# Side-chain preferences of a minibinder against an Aha1-like domain

The target was an Activator of Hsp90 ATPase homologue 1/2-like C-terminal domain-containing protein from Verrucomicrobiota, and the sequence used may represent a single domain. The site combined strands, loops and helices, with aromatic and aliphatic side chains lying among charged ones.

Target sequence: MSQTQDHSTEIISTRLFAASRDRIFAAFSDPRQLAQWWGPKGFTNTFDEFDFRPGGDWKFTMHGPDGKDYANHTRFIEIVPAERIVYEHVAPHFHMTITLADAGTGTHMTWCMQFPTAEMCENFKPICVPANEENFDRLEAFLG

Starting binder sequence: NYFVEETFDFLDMMLVMLIAFLKEDAAAEGSKKEDKRLEEMVERAKKKLAALRQAHKEYRASQ

Predicted starting complex, target first:
Amino acid sequence: MSQTQDHSTEIISTRLFAASRDRIFAAFSDPRQLAQWWGPKGFTNTFDEFDFRPGGDWKFTMHGPDGKDYANHTRFIEIVPAERIVYEHVAPHFHMTITLADAGTGTHMTWCMQFPTAEMCENFKPICVPANEENFDRLEAFLG
Amino acid sequence: NYFVEETFDFLDMMLVMLIAFLKEDAAAEGSKKEDKRLEEMVERAKKKLAALRQAHKEYRASQ
């Protein structure tokens, strides 16, 4: 079970994966892989842009279980192969830091969402916490 | 903070997620009364968000 710690402006989700850091990193860096597991249960994706480098845009449309489309625009800030991916969500604004650390033959993956204010963080927490857990479930299933 | 159109689209998406999570919680408790209350709360939230989106659209048009 992943655990989230309250840091007033941050939502932190972490989970131990059986896969190696390199395998998990490939699941992010290859758009054909990422599109298969990204998002909580019931959502699918179409990637409009995926420029996987610092300063590159990642524009994707999430297709909801309600039959509606939700455009998302992020911009990569930092990419350290097999270690860290940092991106910013353009609107509403928040940062995501994804870290991968060795744990024996597996990996501890941590997602740190950083919000501009504590109020925004608290408002997003009831949704983002379970959504991150579902996203982790989908990644585990994808990795097999 | 002012919300832009993209922010309202994101909030709509988050509402869909919240609905799904609340329905799963109600089902785990096995209460049909809670399911109906949840559906009513969801409909009210959708109406409020739609009204807020319209008010923001009118504000932008007045600038």

The 63-residue minibinder met this site with its first helix. All structures and binding effects described here were computed, and none was measured. Each candidate was made from the running best and compared with it, and mutations always refer to the binder.

## The middle of the helix and its flanks

The first candidate, Met17 to Tyr, was disfavored by the calculation. Methionine had rested against target Pro40, Phe43 and Ile127, whereas the variant could not be placed reliably. A rigid, hydroxyl-bearing ring may be too large for this nonpolar patch.

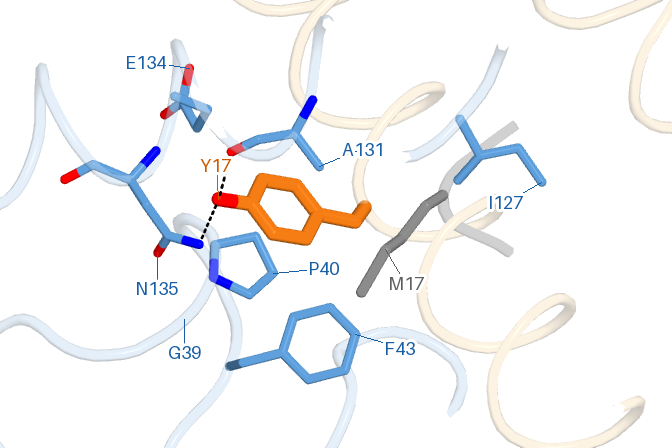
Met17 to Tyr is shown near target Pro40, Phe43 and Ile127, with the old side chain gray, the new one orange and the target's residues blue. Each close-up shows one of several predicted models, with close polar atoms joined by dashes; the text counts only contacts that most of the models share.

Combining Phe10 to Asp with Leu11 to Ser gave a predicted loss. Phe10 had lain against target His89, Pro92, Phe94 and Phe124, the last shared with Leu11. No dependable pose emerged, plausibly because two small polar groups could not cover this ring-rich surface.

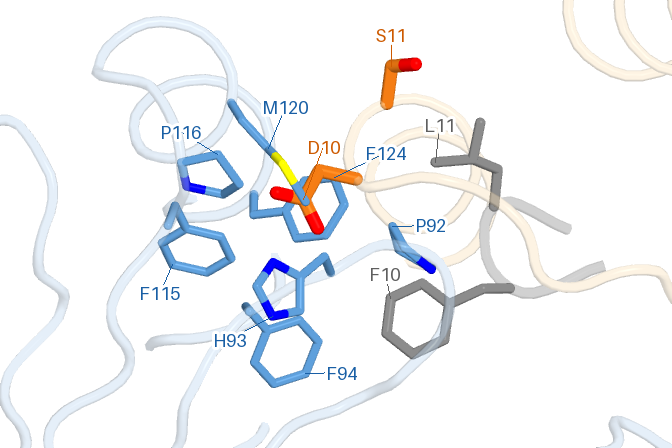
Phe10 to Asp and Leu11 to Ser are overlaid on the earlier pose, near target Pro92, Phe94 and Phe124.

With Phe10 to His and Phe21 to Leu, computed binding went down. Phe21 had spanned target Ile127, Pro130, Ala131 and Glu134, and the variant's placement was uncertain. Histidine is more polar than phenylalanine and leucine is smaller, so either could have weakened the packing.

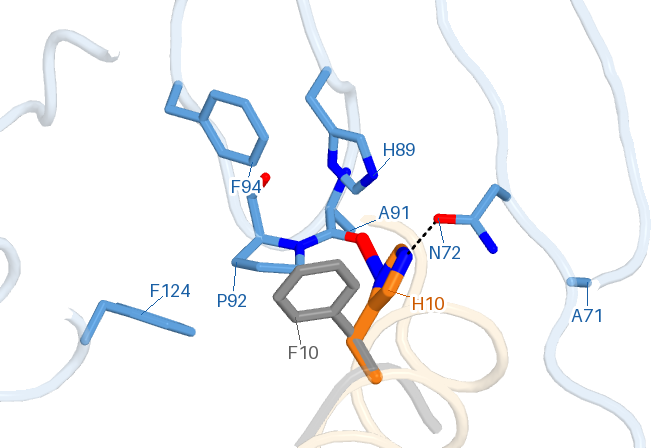
Phe10 to His is shown with target His89, Pro92, Phe94 and Phe124.

Met13 to Thr together with Leu18 to Trp was disfavored. Met13 had reached target Phe43, Met62 and Tyr70, while Leu18 touched target Ile127. Threonine may have been too short or tryptophan too bulky, but there was no reliable structure to distinguish these explanations.

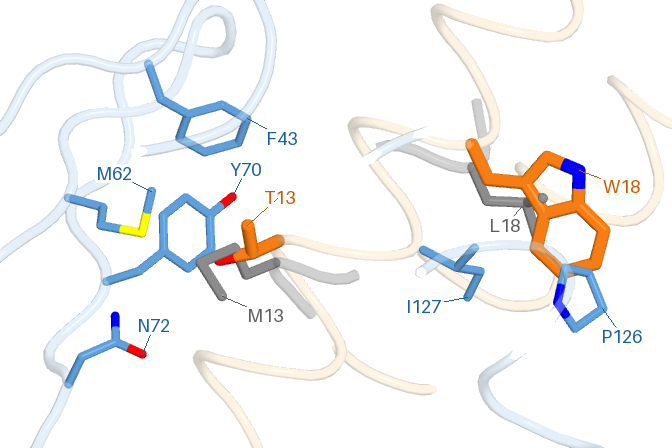
Met13 to Thr and Leu18 to Trp appear with target Phe43, Met62, Tyr70 and Ile127.

Glu6 to Leu with Met17 to Leu gave a predicted gain. Glutamate had only grazed target Ala91, whereas Leu6 packed against target Ala71, Asn72, His73 and Ala91. Leu17 kept methionine's partners. Binder Tyr2 also gained a hydrogen bond to target His73, and binder Asp9 met target Tyr70 and bonded to the Ala71 backbone. The contacts suggested better seating around position 6, although neither mutation was isolated. Both entered the running best.

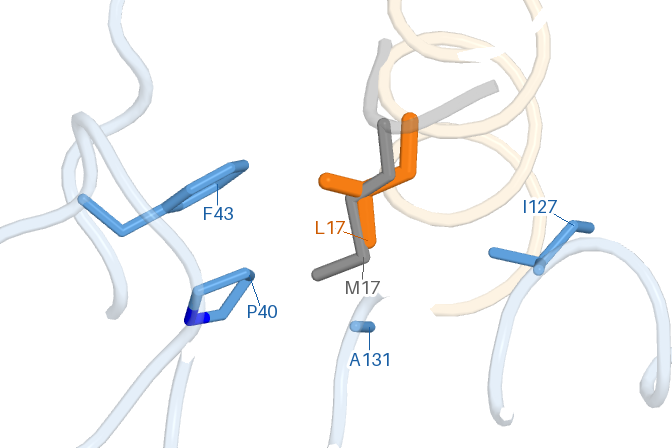
Met17 to Leu is shown with target Pro40, Phe43 and Ile127.

Phe3 to Asn plus Leu11 to Asp produced a large predicted loss. Phe3 had covered target Val90 and Ala91, and Leu11 had met target Phe124. The variant had no trustworthy pose, perhaps because both nonpolar contacts were handed to groups that prefer water.

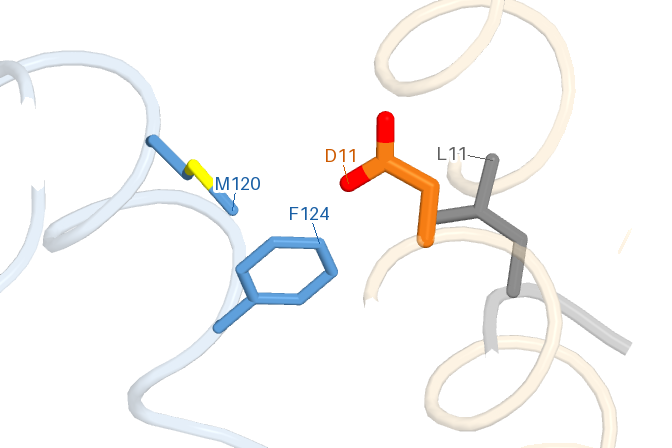
Leu11 to Asp appears beside target Met120 and Phe124.

For Met13 to Val with Glu24 to Ser, computed binding went down sharply. The complex could not be modelled confidently. Valine may not reach the target cluster of Phe43, Met62 and Tyr70, and serine could not replace the salt bridge from Glu24 to target Lys41, even if it relieved repulsion from target Glu134.

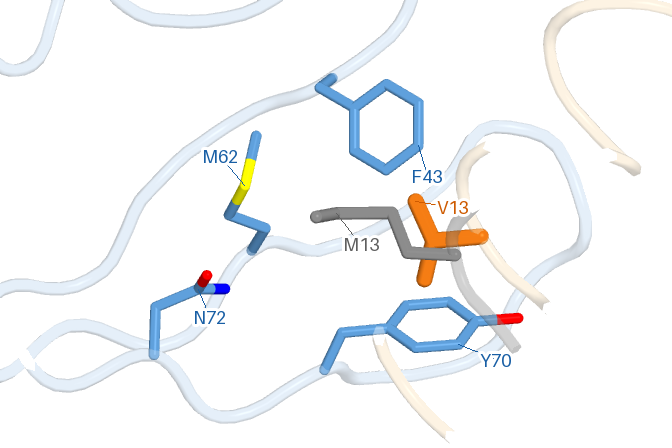
Met13 to Val is shown with target Phe43, Met62 and Tyr70.

The candidate carrying Leu6 to His and Leu17 to Asp was strongly disfavored. Its binding arrangement was unresolved. Burying a carboxylate against target Pro40, Phe43 and Ile127 would probably be costly, and histidine may also have disturbed the packing at position 6.

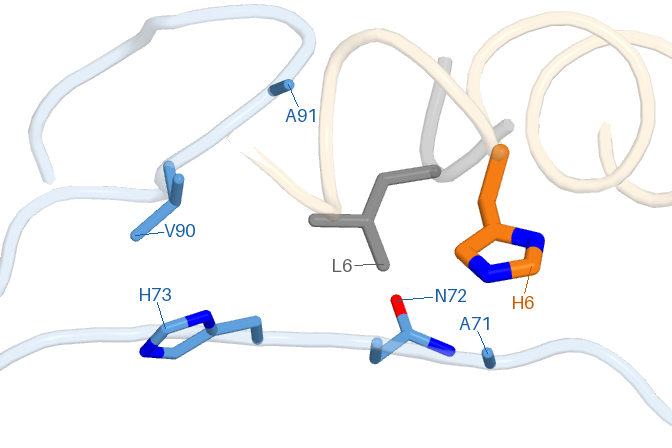
Leu6 to His is overlaid on the earlier pose, near target Ala71, Asn72, His73 and Ala91.

## The two ends of the contact surface

Ala20 to Arg was favored by the calculation. Alanine had made no persistent contact, whereas arginine formed a salt bridge with target Glu134 and a hydrogen bond to the backbone of target Lys41. Its length and positive charge apparently suited this polar edge, and Arg20 was carried forward.

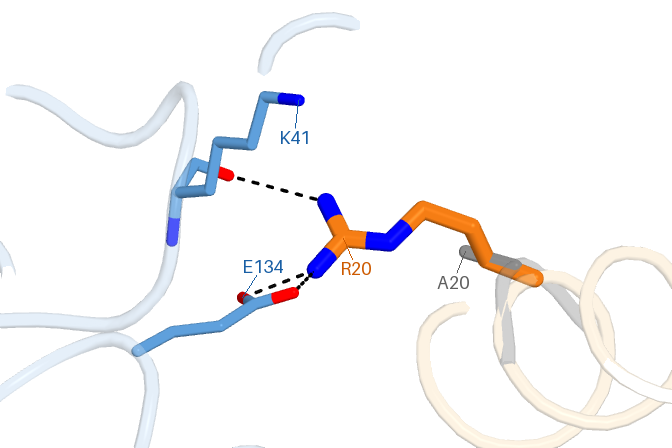
Ala20 to Arg is shown with target Lys41 and Glu134.

Tyr2 to Glu, Phe21 to Lys and His56 to Ala together brought a predicted loss. Glu2 lacked tyrosine's hydrogen bond to target His73, Lys21 retained only target Pro130, and binder Phe3 left target Val90. Position 56, on the second helix, made no lasting contact in either form, so the other two mutations were the likelier causes.

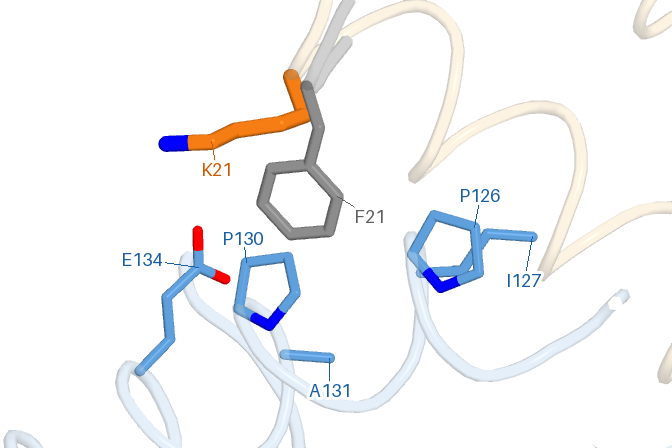
Phe21 to Lys appears with target Ile127, Pro130, Ala131 and Glu134.

When Leu6 to Tyr, Leu11 to Phe and Met14 to Trp were combined, computed binding fell steeply. Tyr6 kept leucine's partners except target Ala91, and Phe11 still met target Phe124. Trp14 retained target Phe124 and Ile127 and added a hydrogen bond to the Asn123 backbone, while binder Thr7 lost target Pro92. These modest shifts did not explain so large a loss, though crowding near target Phe124 was possible.

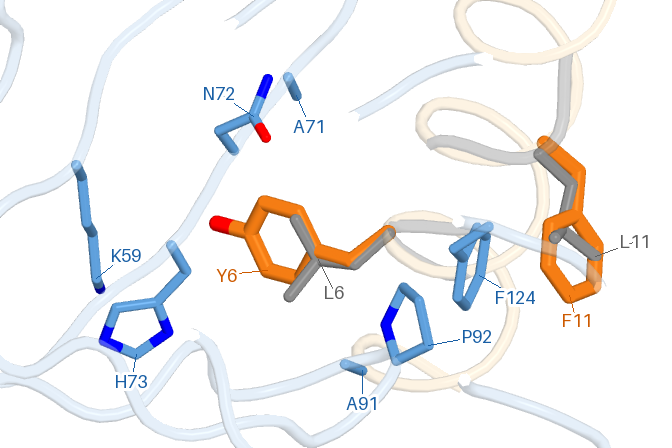
Leu6 to Tyr and Leu11 to Phe are shown with target Ala71, His73, Pro92 and Phe124.

A candidate with Leu6 to Gln, Asp9 to Met and Phe21 to Met was disfavored. Gln6 only brushed the surface leucine had covered, Met9 lost the hydrogen bond to target Ala71, and Met21 gave up target Ile127 and Glu134. Binder Arg20 also approached the like-charged target Lys41. Added packing of binder Val16 against target Pro65 and Asp66 evidently did not compensate.

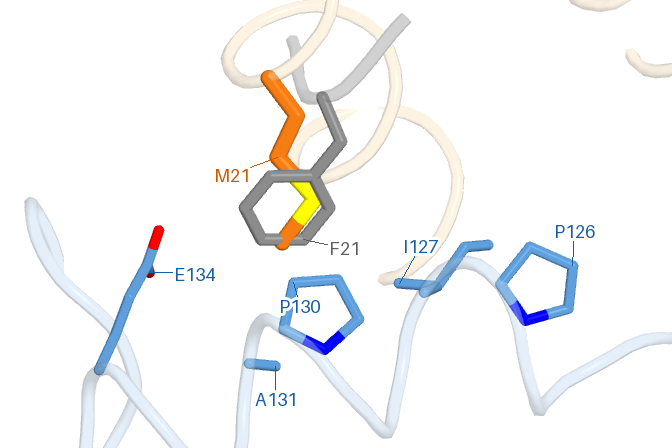
Phe21 to Met appears with target Ile127, Pro130, Ala131 and Glu134.

## Positions facing the target's strands

Phe3 to Ser, Leu6 to Tyr and Asp12 to Thr yielded a large predicted gain. Ser3 kept only a faint contact with target Ala91, Tyr6 lay along target Ala71, Asn72 and His73, and Thr12 met target Tyr70 as aspartate had. Binder Tyr2 lost its hydrogen bond to target His73. The contacts alone did not account for the gain, and all three mutations passed into the running best.

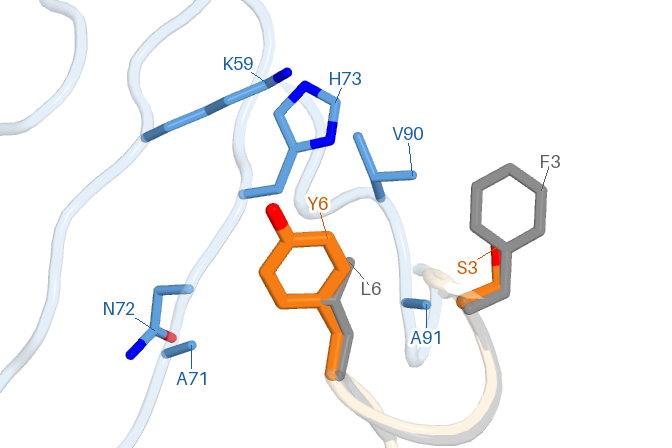
Leu6 to Tyr and Phe3 to Ser are shown with target Ala71, His73, Val90 and Ala91.

Tyr6 to Leu alone left computed binding about the same. Leucine recovered target Ala91, and binder Tyr2 again packed against and bonded to target His73. Tyrosine at position 6 therefore seemed unlikely to explain either the preceding gain or the earlier loss alongside Phe11 and Trp14. The running best kept Tyr6.

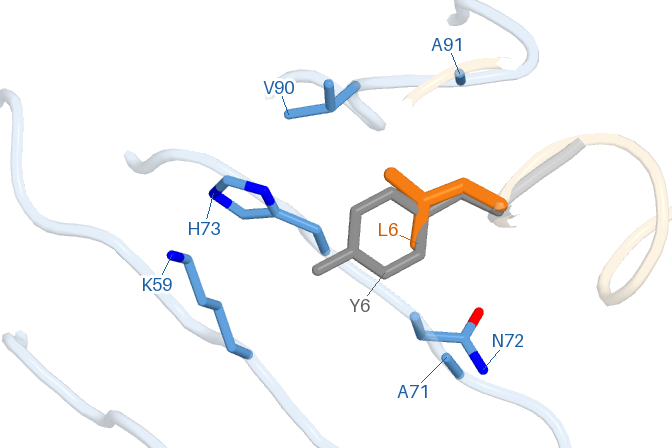
Tyr6 to Leu appears with target Ala71, Asn72, His73 and Ala91.

Pairing Tyr6 to Leu with Thr12 to Asp caused a large predicted loss. The contacts changed just as with leucine alone, and Asp12 still touched target Tyr70. The difference between these two candidates pointed to position 12.

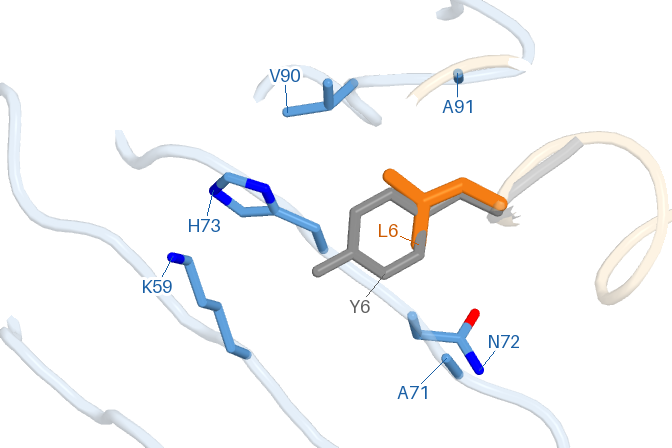
Tyr6 to Leu is shown near target Ala71, His73, Val90 and Ala91.

Phe10 to Tyr, Thr12 to Lys and Arg20 to Val were strongly disfavored as a set. No convincing pose was obtained. The mutations added a hydroxyl to the ring facing target Phe94 and Phe124, put a charge at the position facing target Tyr70, and removed the salt-bridge partner of target Glu134. Any of these could have contributed.

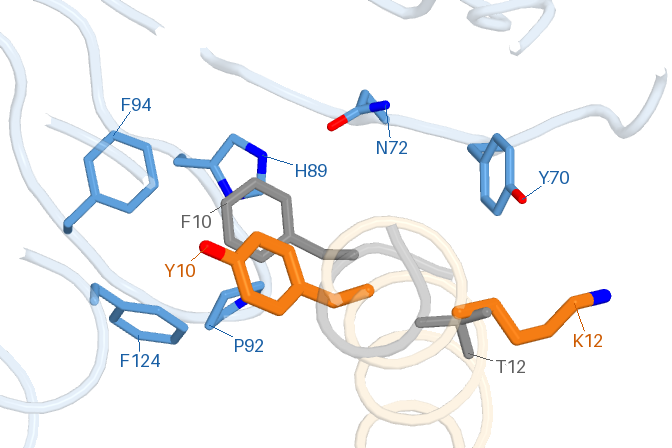
Phe10 to Tyr and Thr12 to Lys appear with target Tyr70, His89, Phe94 and Phe124.

With Thr12 to Asp as the only mutation, computed binding dropped sharply. Both side chains packed against target Tyr70, so the contacts left the effect unexplained. One inference is that a charged group pays heavily for shedding water beside this ring, whereas neutral threonine can offer it a methyl group.

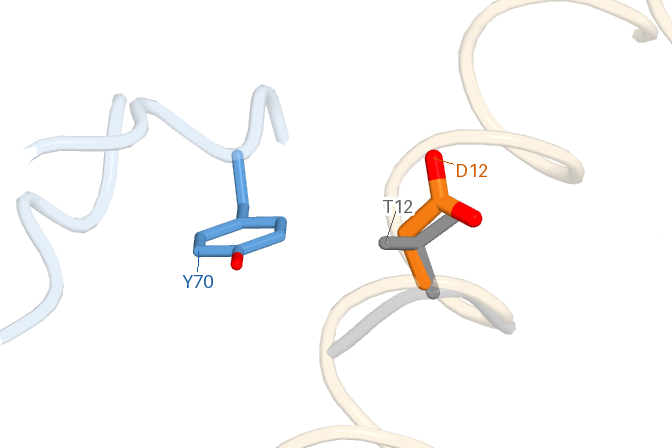
Thr12 to Asp is shown beside target Tyr70.

## The whole interface

The overall best was the candidate that introduced Ser3, Tyr6 and Thr12 while retaining Leu17 and Arg20. It showed a large predicted gain over the start, and its interface was modelled with confidence.

Final binder sequence: NYSVEYTFDFLTMMLVLLIRFLKEDAAAEGSKKEDKRLEEMVERAKKKLAALRQAHKEYRASQ

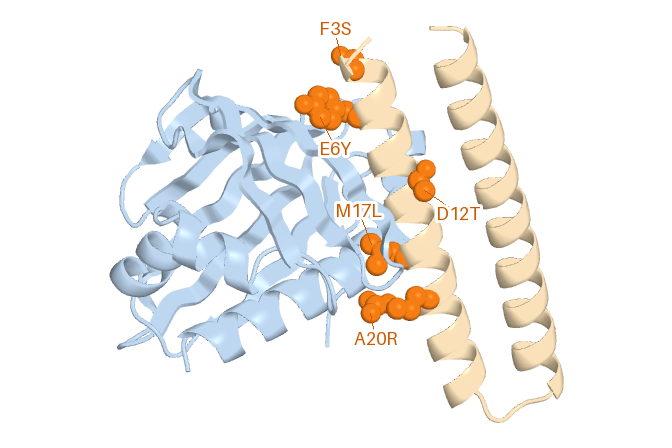
The final complex is shown with the target pale blue, the binder pale orange and side chains that differ from the start as orange spheres.

The predictions favored a helix with a nonpolar face: Phe10 against target His89, Pro92, Phe94 and Phe124, Leu11 on target Phe124, Met13 and Leu17 around target Phe43, and Met14, Leu18 and Phe21 around target Ile127. At the margins they favored Thr12 beside target Tyr70, Arg20 paired with target Glu134, and either leucine or tyrosine at position 6, with Asp9 supplying a hydrogen bond to the target backbone.

The clearest choices to avoid, each tested alone, were aspartate at position 12 and tyrosine at position 17. Candidates that shortened the nonpolar face, made it polar or charged, or added larger rings to it were also disfavored, although those mutations came in groups and their individual costs remained uncertain.